# Mutating a nanobody against ribosome hibernation protein YhbH

The target is ribosome hibernation protein YhbH from Cytophagales.

Target sequence: MKMIIETPNIKARKSLLDFVHEKVGKLEHLSDRIIEARVYLKVDKSDVTKNKVCEVKIVIPGDDLFASTQSNSFEDAVQQTVAALKHRIERWKNSNNKKLHETITPPQL

Starting nanobody, numbered sequentially along the chain: QLQLVESGGGLVQAGGSMRLSCAASRNSAISWMGWHRQAPGKQRELVAKINDVGPNYADSVKGRFTISRDNTKNTVYLQMNSLKVEDTAVYYCAAELFFSDKIYWGQGTQVTVSS

All structures and binding effects here are computed predictions, untested by experiment.

## 1. Gly54→Thr

In the Gly54→Thr mutant, the predicted interaction with the target is strengthened. This CDR2 glycine has no steady partner, and threonine only grazes the target's Gln70 and Gln80, so contacts explain little. A β-branched residue may help by restricting a flexible backbone. Thr54 is carried forward.

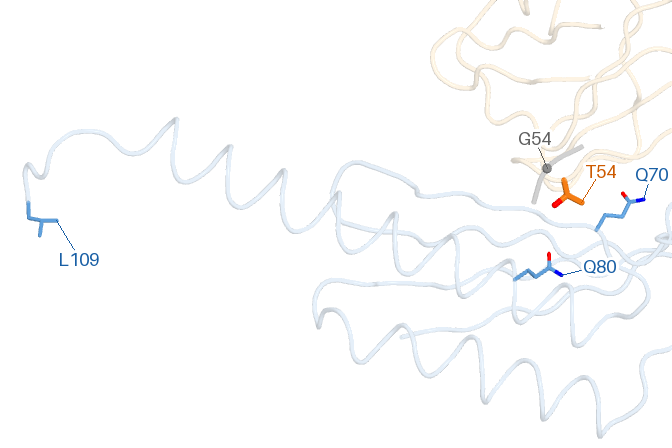
Gly54→Thr near target Gln70, Gln80 and Leu109, with the old residue in gray, the new side chain in orange and target residues in blue. The close-ups each come from a single predicted structure, whose polar contacts are dashed; a bond that most other predictions lack is treated as absent in the text.

## 2. Asn51→Arg and Glu96→Gln

Together, Asn51→Arg and Glu96→Gln yield a tighter predicted binder. In CDR2, Asn51 simply rests against the target's Ser68 and Thr69. Arginine keeps those contacts, reaches target Val53, hydrogen-bonds to Ser68 and Gln70, and forms a salt bridge with Glu55.

In CDR3, Gln96 trades a salt bridge with target Lys42 for a hydrogen bond and removes a negative charge near Glu55. The pose shifts, and binder Ser31 loses a backbone hydrogen bond to target Ser68. Both mutations plausibly suit the acidic Glu55, and this mutant alone cannot divide the credit. Both are kept.

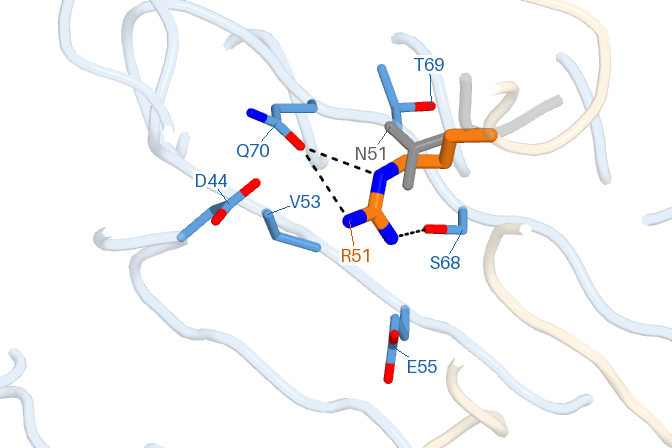
Asn51→Arg with target Asp44, Val53, Glu55, Ser68, Thr69 and Gln70.

## 3. Asp101→Ser and Ile103→Thr

The modeled complex suggests that Asp101→Ser with Ile103→Thr leaves binding about level with the best design so far. Neither CDR3 position engages the target steadily, before or after, which probably explains the indifference. Neither mutation is retained.

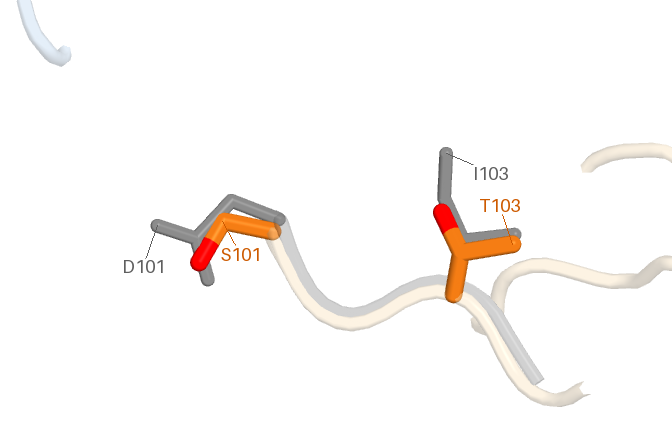
Asp101→Ser and Ile103→Thr, with no target residue close enough to draw.

## 4. Arg51→Thr and Gln96→Glu

Following Arg51→Thr and Gln96→Glu, the nanobody is expected to bind less tightly. Thr51 lies against the target's Ser68 and Thr69 and hydrogen-bonds to the Ser68 backbone, but no longer reaches its Val53, Glu55 or Gln70. Glu96 regains the salt bridge to target Lys42, along with the like charge near Glu55. Added contacts from binder Ser31 and Lys49 apparently fail to compensate, and the pair is dropped.

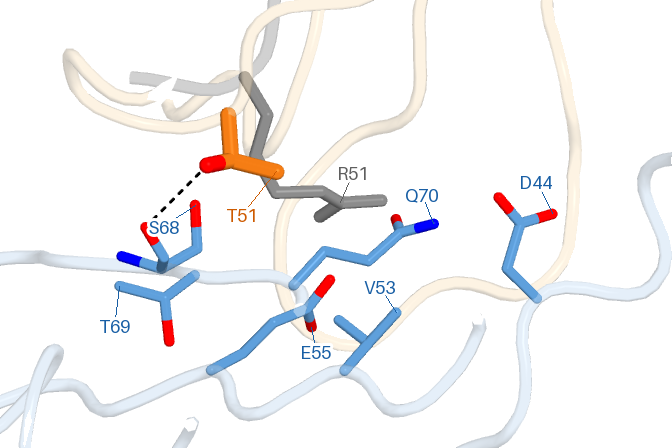
Arg51→Thr in the double mutant, with target Asp44, Val53, Glu55, Ser68, Thr69 and Gln70.

## 5. Arg51→Thr

With Arg51→Thr alone, the modeled interaction is weakened. Threonine again holds the target's Ser68 and Thr69 while giving up the Glu55 salt bridge and the contacts with Val53 and Gln70. Binder Ser31 and Asp52 pick up contacts nearby. Since Gln96 is untouched, losing arginine is enough to do harm, probably because its length and charge both count. Arg51 stays.

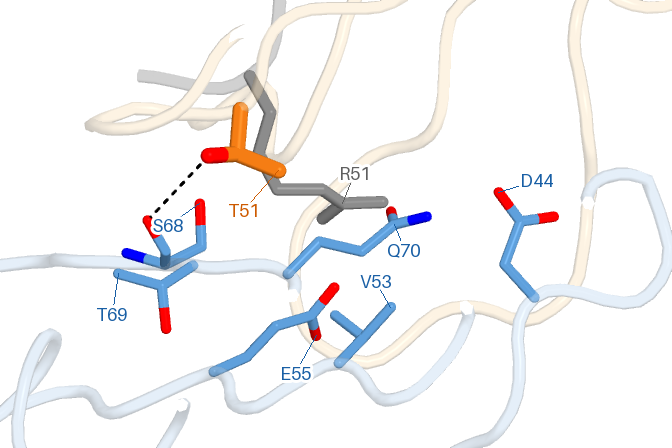
Arg51→Thr with target Asp44, Val53, Glu55, Ser68, Thr69 and Gln70.

## 6. Arg51→Ser

Arg51→Ser yields a far looser predicted binder than the best design so far. Like threonine, serine hydrogen-bonds to the backbone of target Ser68, but it lacks threonine's close fit against Ser68 and Thr69. The larger loss suggests that filling space along this strand matters in addition to charge. The mutation is discarded.

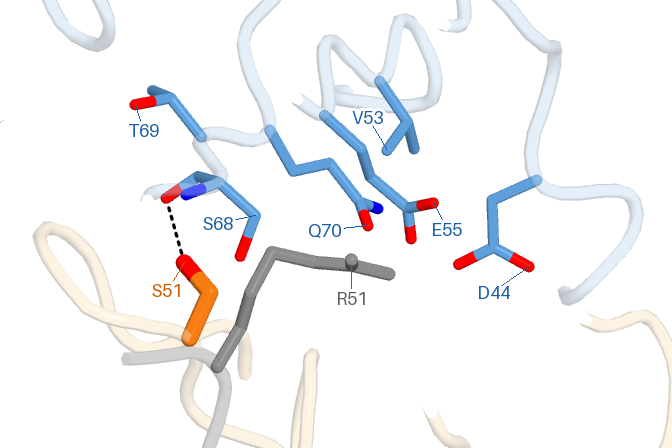
Arg51→Ser with target Asp44, Val53, Glu55, Ser68, Thr69 and Gln70.

## 7. Phe98→Trp

The modeled complex suggests that Phe98→Trp, in CDR3, greatly loosens binding. Either ring lies across the target's Glu55, Phe66, Ala67 and Ser68, but the surroundings change. Binder Ala29 loses target Phe66, Arg51 loses Thr69, and Phe99 loses Val56. Arg51 also comes near the positive charge of target Lys42.

Although binder Asp101 gains a hydrogen bond to target Asn9, the larger indole seems to unsettle its neighbors. Phe98 is retained.

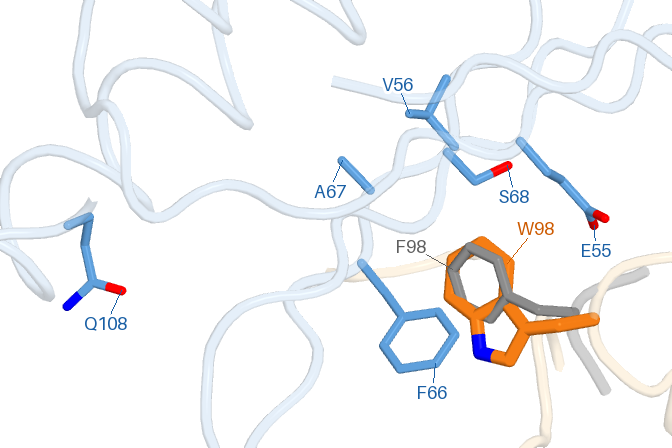
Phe98→Trp with target Glu55, Val56, Phe66, Ala67 and Ser68.

## 8. Asp52→Trp and Phe99→Trp

After Asp52→Trp and Phe99→Trp, the nanobody is predicted to bind much less tightly. In CDR2, Trp52 exchanges a salt bridge with target Arg88 for packing against Phe66, Ala67, Ser68 and Arg88. In CDR3, Trp99 keeps most of phenylalanine's contacts, adding target Phe66 but retaining only the backbone hydrogen bond at Glu55. Binder Ser100 loses its backbone hydrogen bond to target Lys42. Lost charge pairing, extra bulk or both could be responsible, and neither mutation is kept.

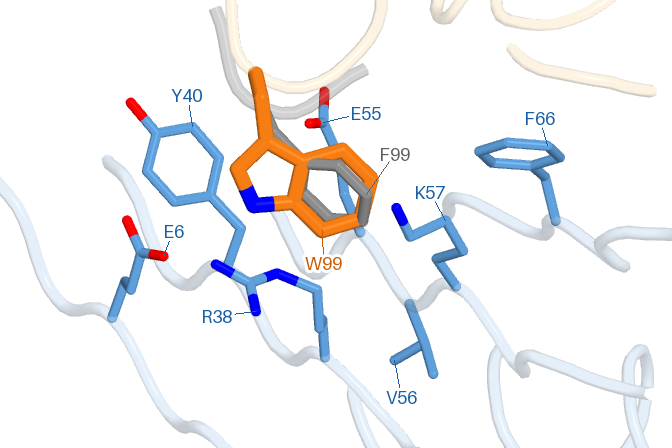
Phe99→Trp with target Arg38, Tyr40, Glu55, Val56, Lys57 and Phe66.

## 9. Phe99→Asp

In the Phe99→Asp mutant, the computed interaction is weakened. Phenylalanine spans the target's Arg38, Tyr40, Glu55, Val56 and Lys57, whereas aspartate meets only Tyr40. The pose shifts: binder Lys49 and Arg51 find target Ser46 and Asp44, respectively, but Gln96 loses target Lys42 and Phe98 leaves Ala67 and Ser68. A short carboxylate seems a poor substitute for a broad ring on this sheet, even with basic residues nearby. Phe99 stays.

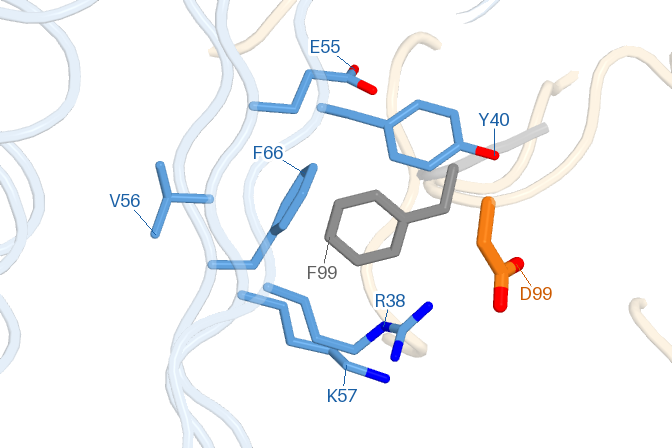
Phe99→Asp with target Arg38, Tyr40, Glu55, Val56, Lys57 and Phe66.

## 10. Gln96→Tyr

Gln96→Tyr yields a binder with much lower predicted affinity. Tyrosine preserves the hydrogen bond to target Lys42 and also leans against that residue, so the local contacts do not explain the loss. The pose shifts, however, which may mean the ring cannot fit without displacing the nanobody. The mutation is set aside.

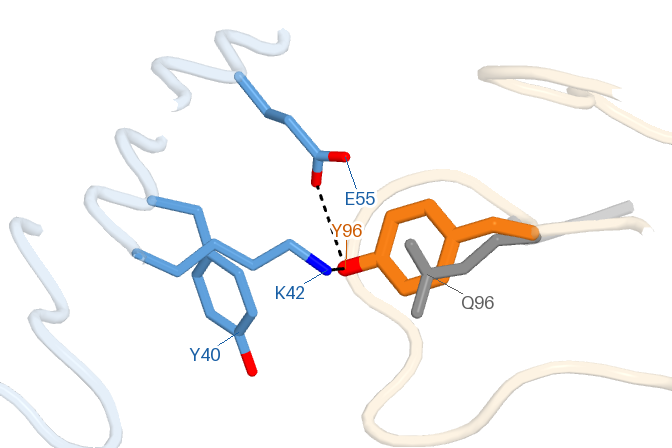
Gln96→Tyr with target Tyr40, Lys42 and Glu55.

## 11. Gln96→Glu

The model suggests that Gln96→Glu leaves binding essentially unchanged. The hydrogen bond to target Lys42 becomes a salt bridge, but the new charge sits near target Glu55, and attraction and repulsion may cancel. Because this reverses only one of the second mutant's mutations, it points to Asn51→Arg as the main source of that gain. Gln96 remains.

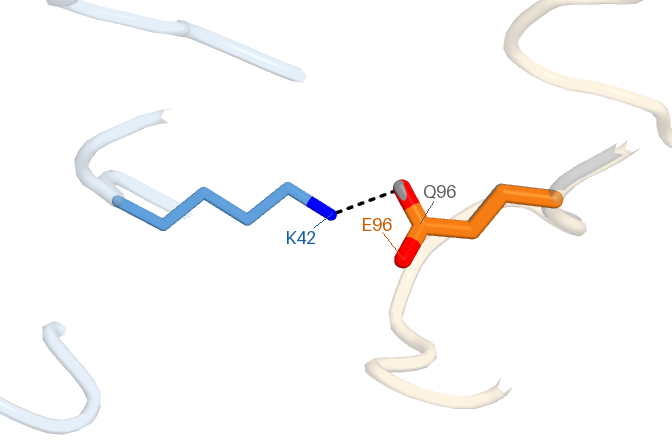
Gln96→Glu with target Lys42.

## 12. Ala29→Gly and Arg51→Thr

Following Ala29→Gly and Arg51→Thr, the nanobody is expected to bind far less tightly. In CDR1, Ala29 touches target Phe66, and glycine loses that contact. Thr51 again gives up the target's Val53, Glu55 and Gln70, while binder Ser31, Lys49 and Asp52 add contacts. Arg51→Thr alone costs less, suggesting that alanine's methyl group, or its stiffer backbone, contributes. Both mutations are dropped.

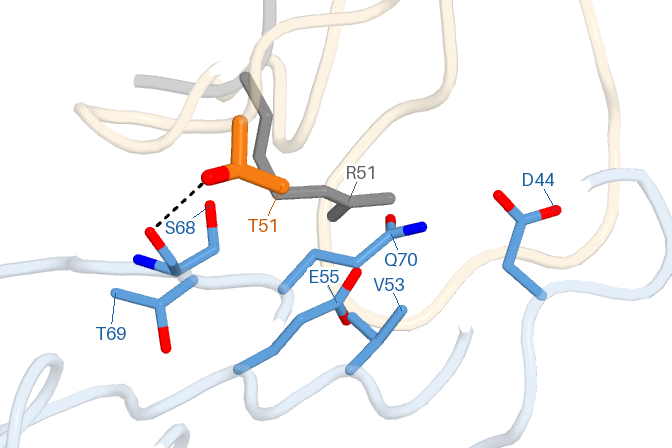
Arg51→Thr in this double mutant, with target Asp44, Val53, Glu55, Ser68, Thr69 and Gln70.

## 13. Ser31→Lys

In the Ser31→Lys mutant, the predicted interaction is greatly weakened. This CDR1 serine hydrogen-bonds to the target's Glu55 and Ser68. With lysine, the nanobody cannot be placed reliably on the target, so its contacts are unknown. Lysine could in principle pair with Glu55, but may be too long for a site that accommodates a small hydroxyl. Ser31 is kept.

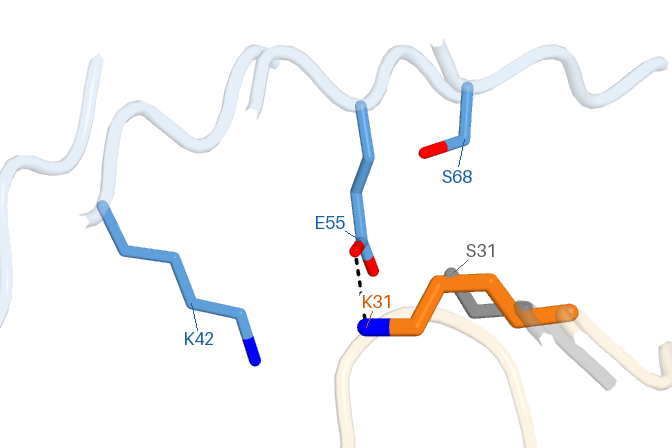
Ser31→Lys with target Lys42, Glu55 and Ser68.

## 14. Asp52→Pro

Asp52→Pro yields a looser predicted binder. The salt bridge to Arg88, on a target helix, disappears, and proline only brushes target Ser68. Proline may also strain CDR2, but lost charge pairing is the simplest reading and is consistent with the earlier mutant containing Trp52. Asp52 stays.

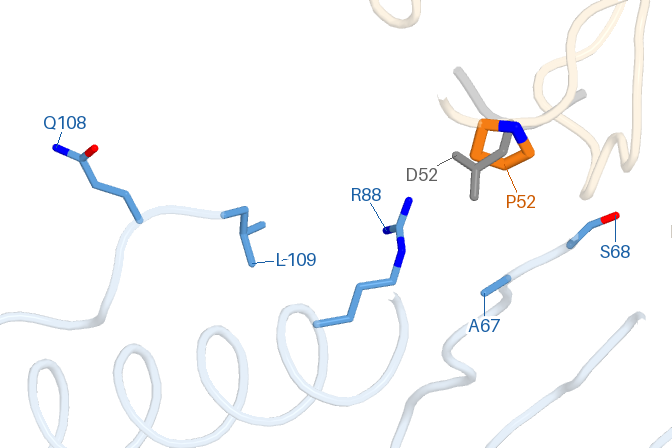
Asp52→Pro with target Ala67, Ser68 and Arg88.

## 15. Ser100→Asn

The modeled complex suggests that Ser100→Asn makes no appreciable difference to binding. Both residues hydrogen-bond to target Lys42 through the CDR3 backbone, which probably explains why the side chains are interchangeable here. The best design so far keeps Ser100.

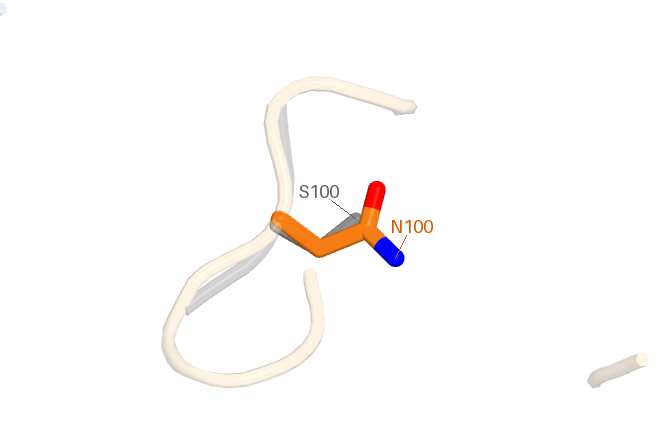
Ser100→Asn, with no target residue close enough to draw.

## 16. Asp101→Met

Following Asp101→Met, the nanobody is predicted to bind more tightly. Aspartate has no steady partner, whereas methionine settles against Pro8 in a target loop. Binder Phe99 also gains a backbone hydrogen bond to target Tyr40. The earlier mutant containing Ser101 removes the same charge without benefit, so methionine's nonpolar reach is the likelier explanation. Met101 is carried forward.

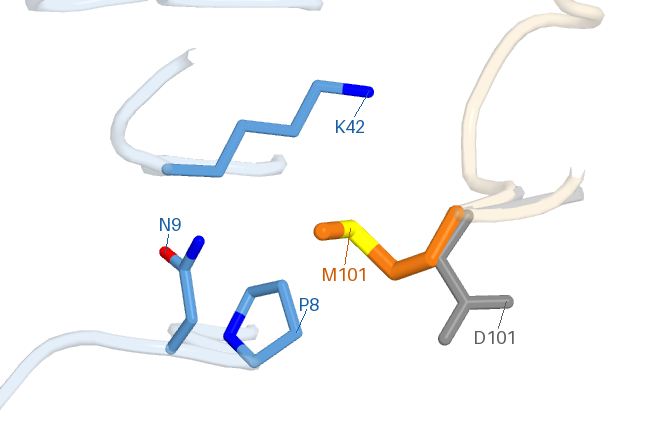
Asp101→Met with target Pro8, Asn9 and Lys42.

## 17. Phe98→Leu

In the Phe98→Leu mutant, the modeled interaction is weakened. Leucine still meets the target's Glu55 and Phe66 but loses Ala67 and Ser68, and binder Ser31 and Asp52 lose their hydrogen bonds to target Ser68. Hydrophobicity alone seems insufficient: leucine apparently underfills a space that tryptophan overfills. Phe98 is retained.

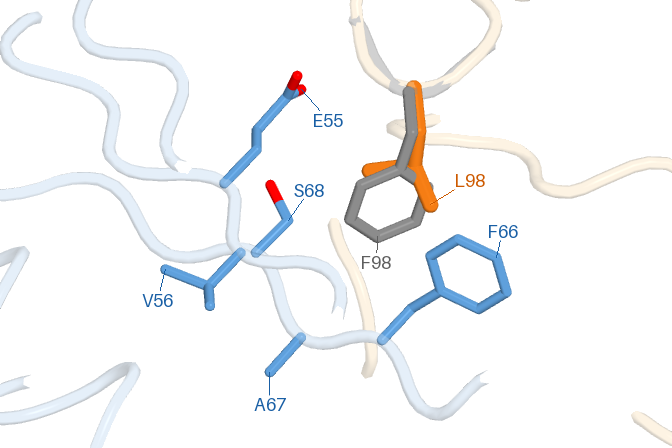
Phe98→Leu with target Glu55, Val56, Phe66, Ala67 and Ser68.

## The resulting design

The best design overall combines Asn51→Arg, Gly54→Thr, Glu96→Gln and Asp101→Met. It is predicted to bind far better than the starting nanobody, and its interface is modeled with confidence.

Final sequence: QLQLVESGGGLVQAGGSMRLSCAASRNSAISWMGWHRQAPGKQRELVAKIRDVTPNYADSVKGRFTISRDNTKNTVYLQMNSLKVEDTAVYYCAAQLFFSMKIYWGQGTQVTVSS

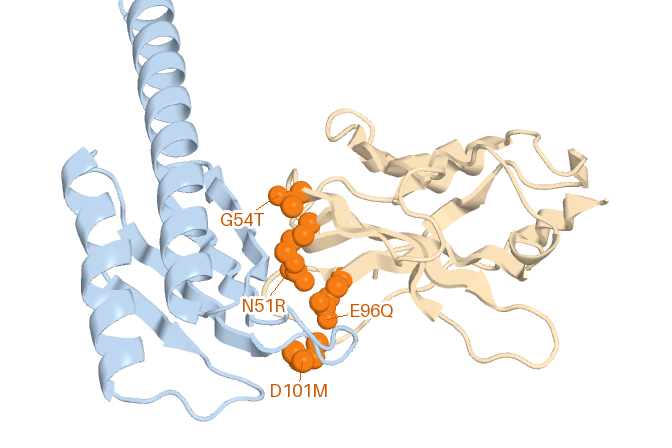
The whole final complex, with the target in pale blue, the binder in pale orange and side chains that differ from the start as orange spheres.

## What the predictions favor

The predictions favor a binder that covers the target's exposed strands around Glu55 and Ser68 with closely fitted rings and polar partners. In CDR3, that means phenylalanine at 98, over target Phe66 to Ser68, and at 99, across Arg38, Tyr40 and Glu55 to Lys57. Binder position 96 can meet target Lys42 with glutamine or glutamate, and position 100 does so through its backbone. At 101, a long nonpolar side chain reaching target Pro8 is preferred.

In CDR2, they favor reach and complementary charge. In the final model, binder Arg51 pairs with target Asp44 and Glu55, Asp52 with Arg88, and Lys49, which is never varied, with Asp44 and Asp47. Threonine is preferred to glycine at 54 despite little contact. CDR1 contributes small residues, with Ala29 against target Phe66 and Ser31 bonded to Glu55 and Ser68.

The changes to avoid in the binder, on these predictions, are shortening Arg51, removing the charge at 52, replacing the rings at 98 and 99 with smaller side chains, and adding bulk at 31, 96 or 98.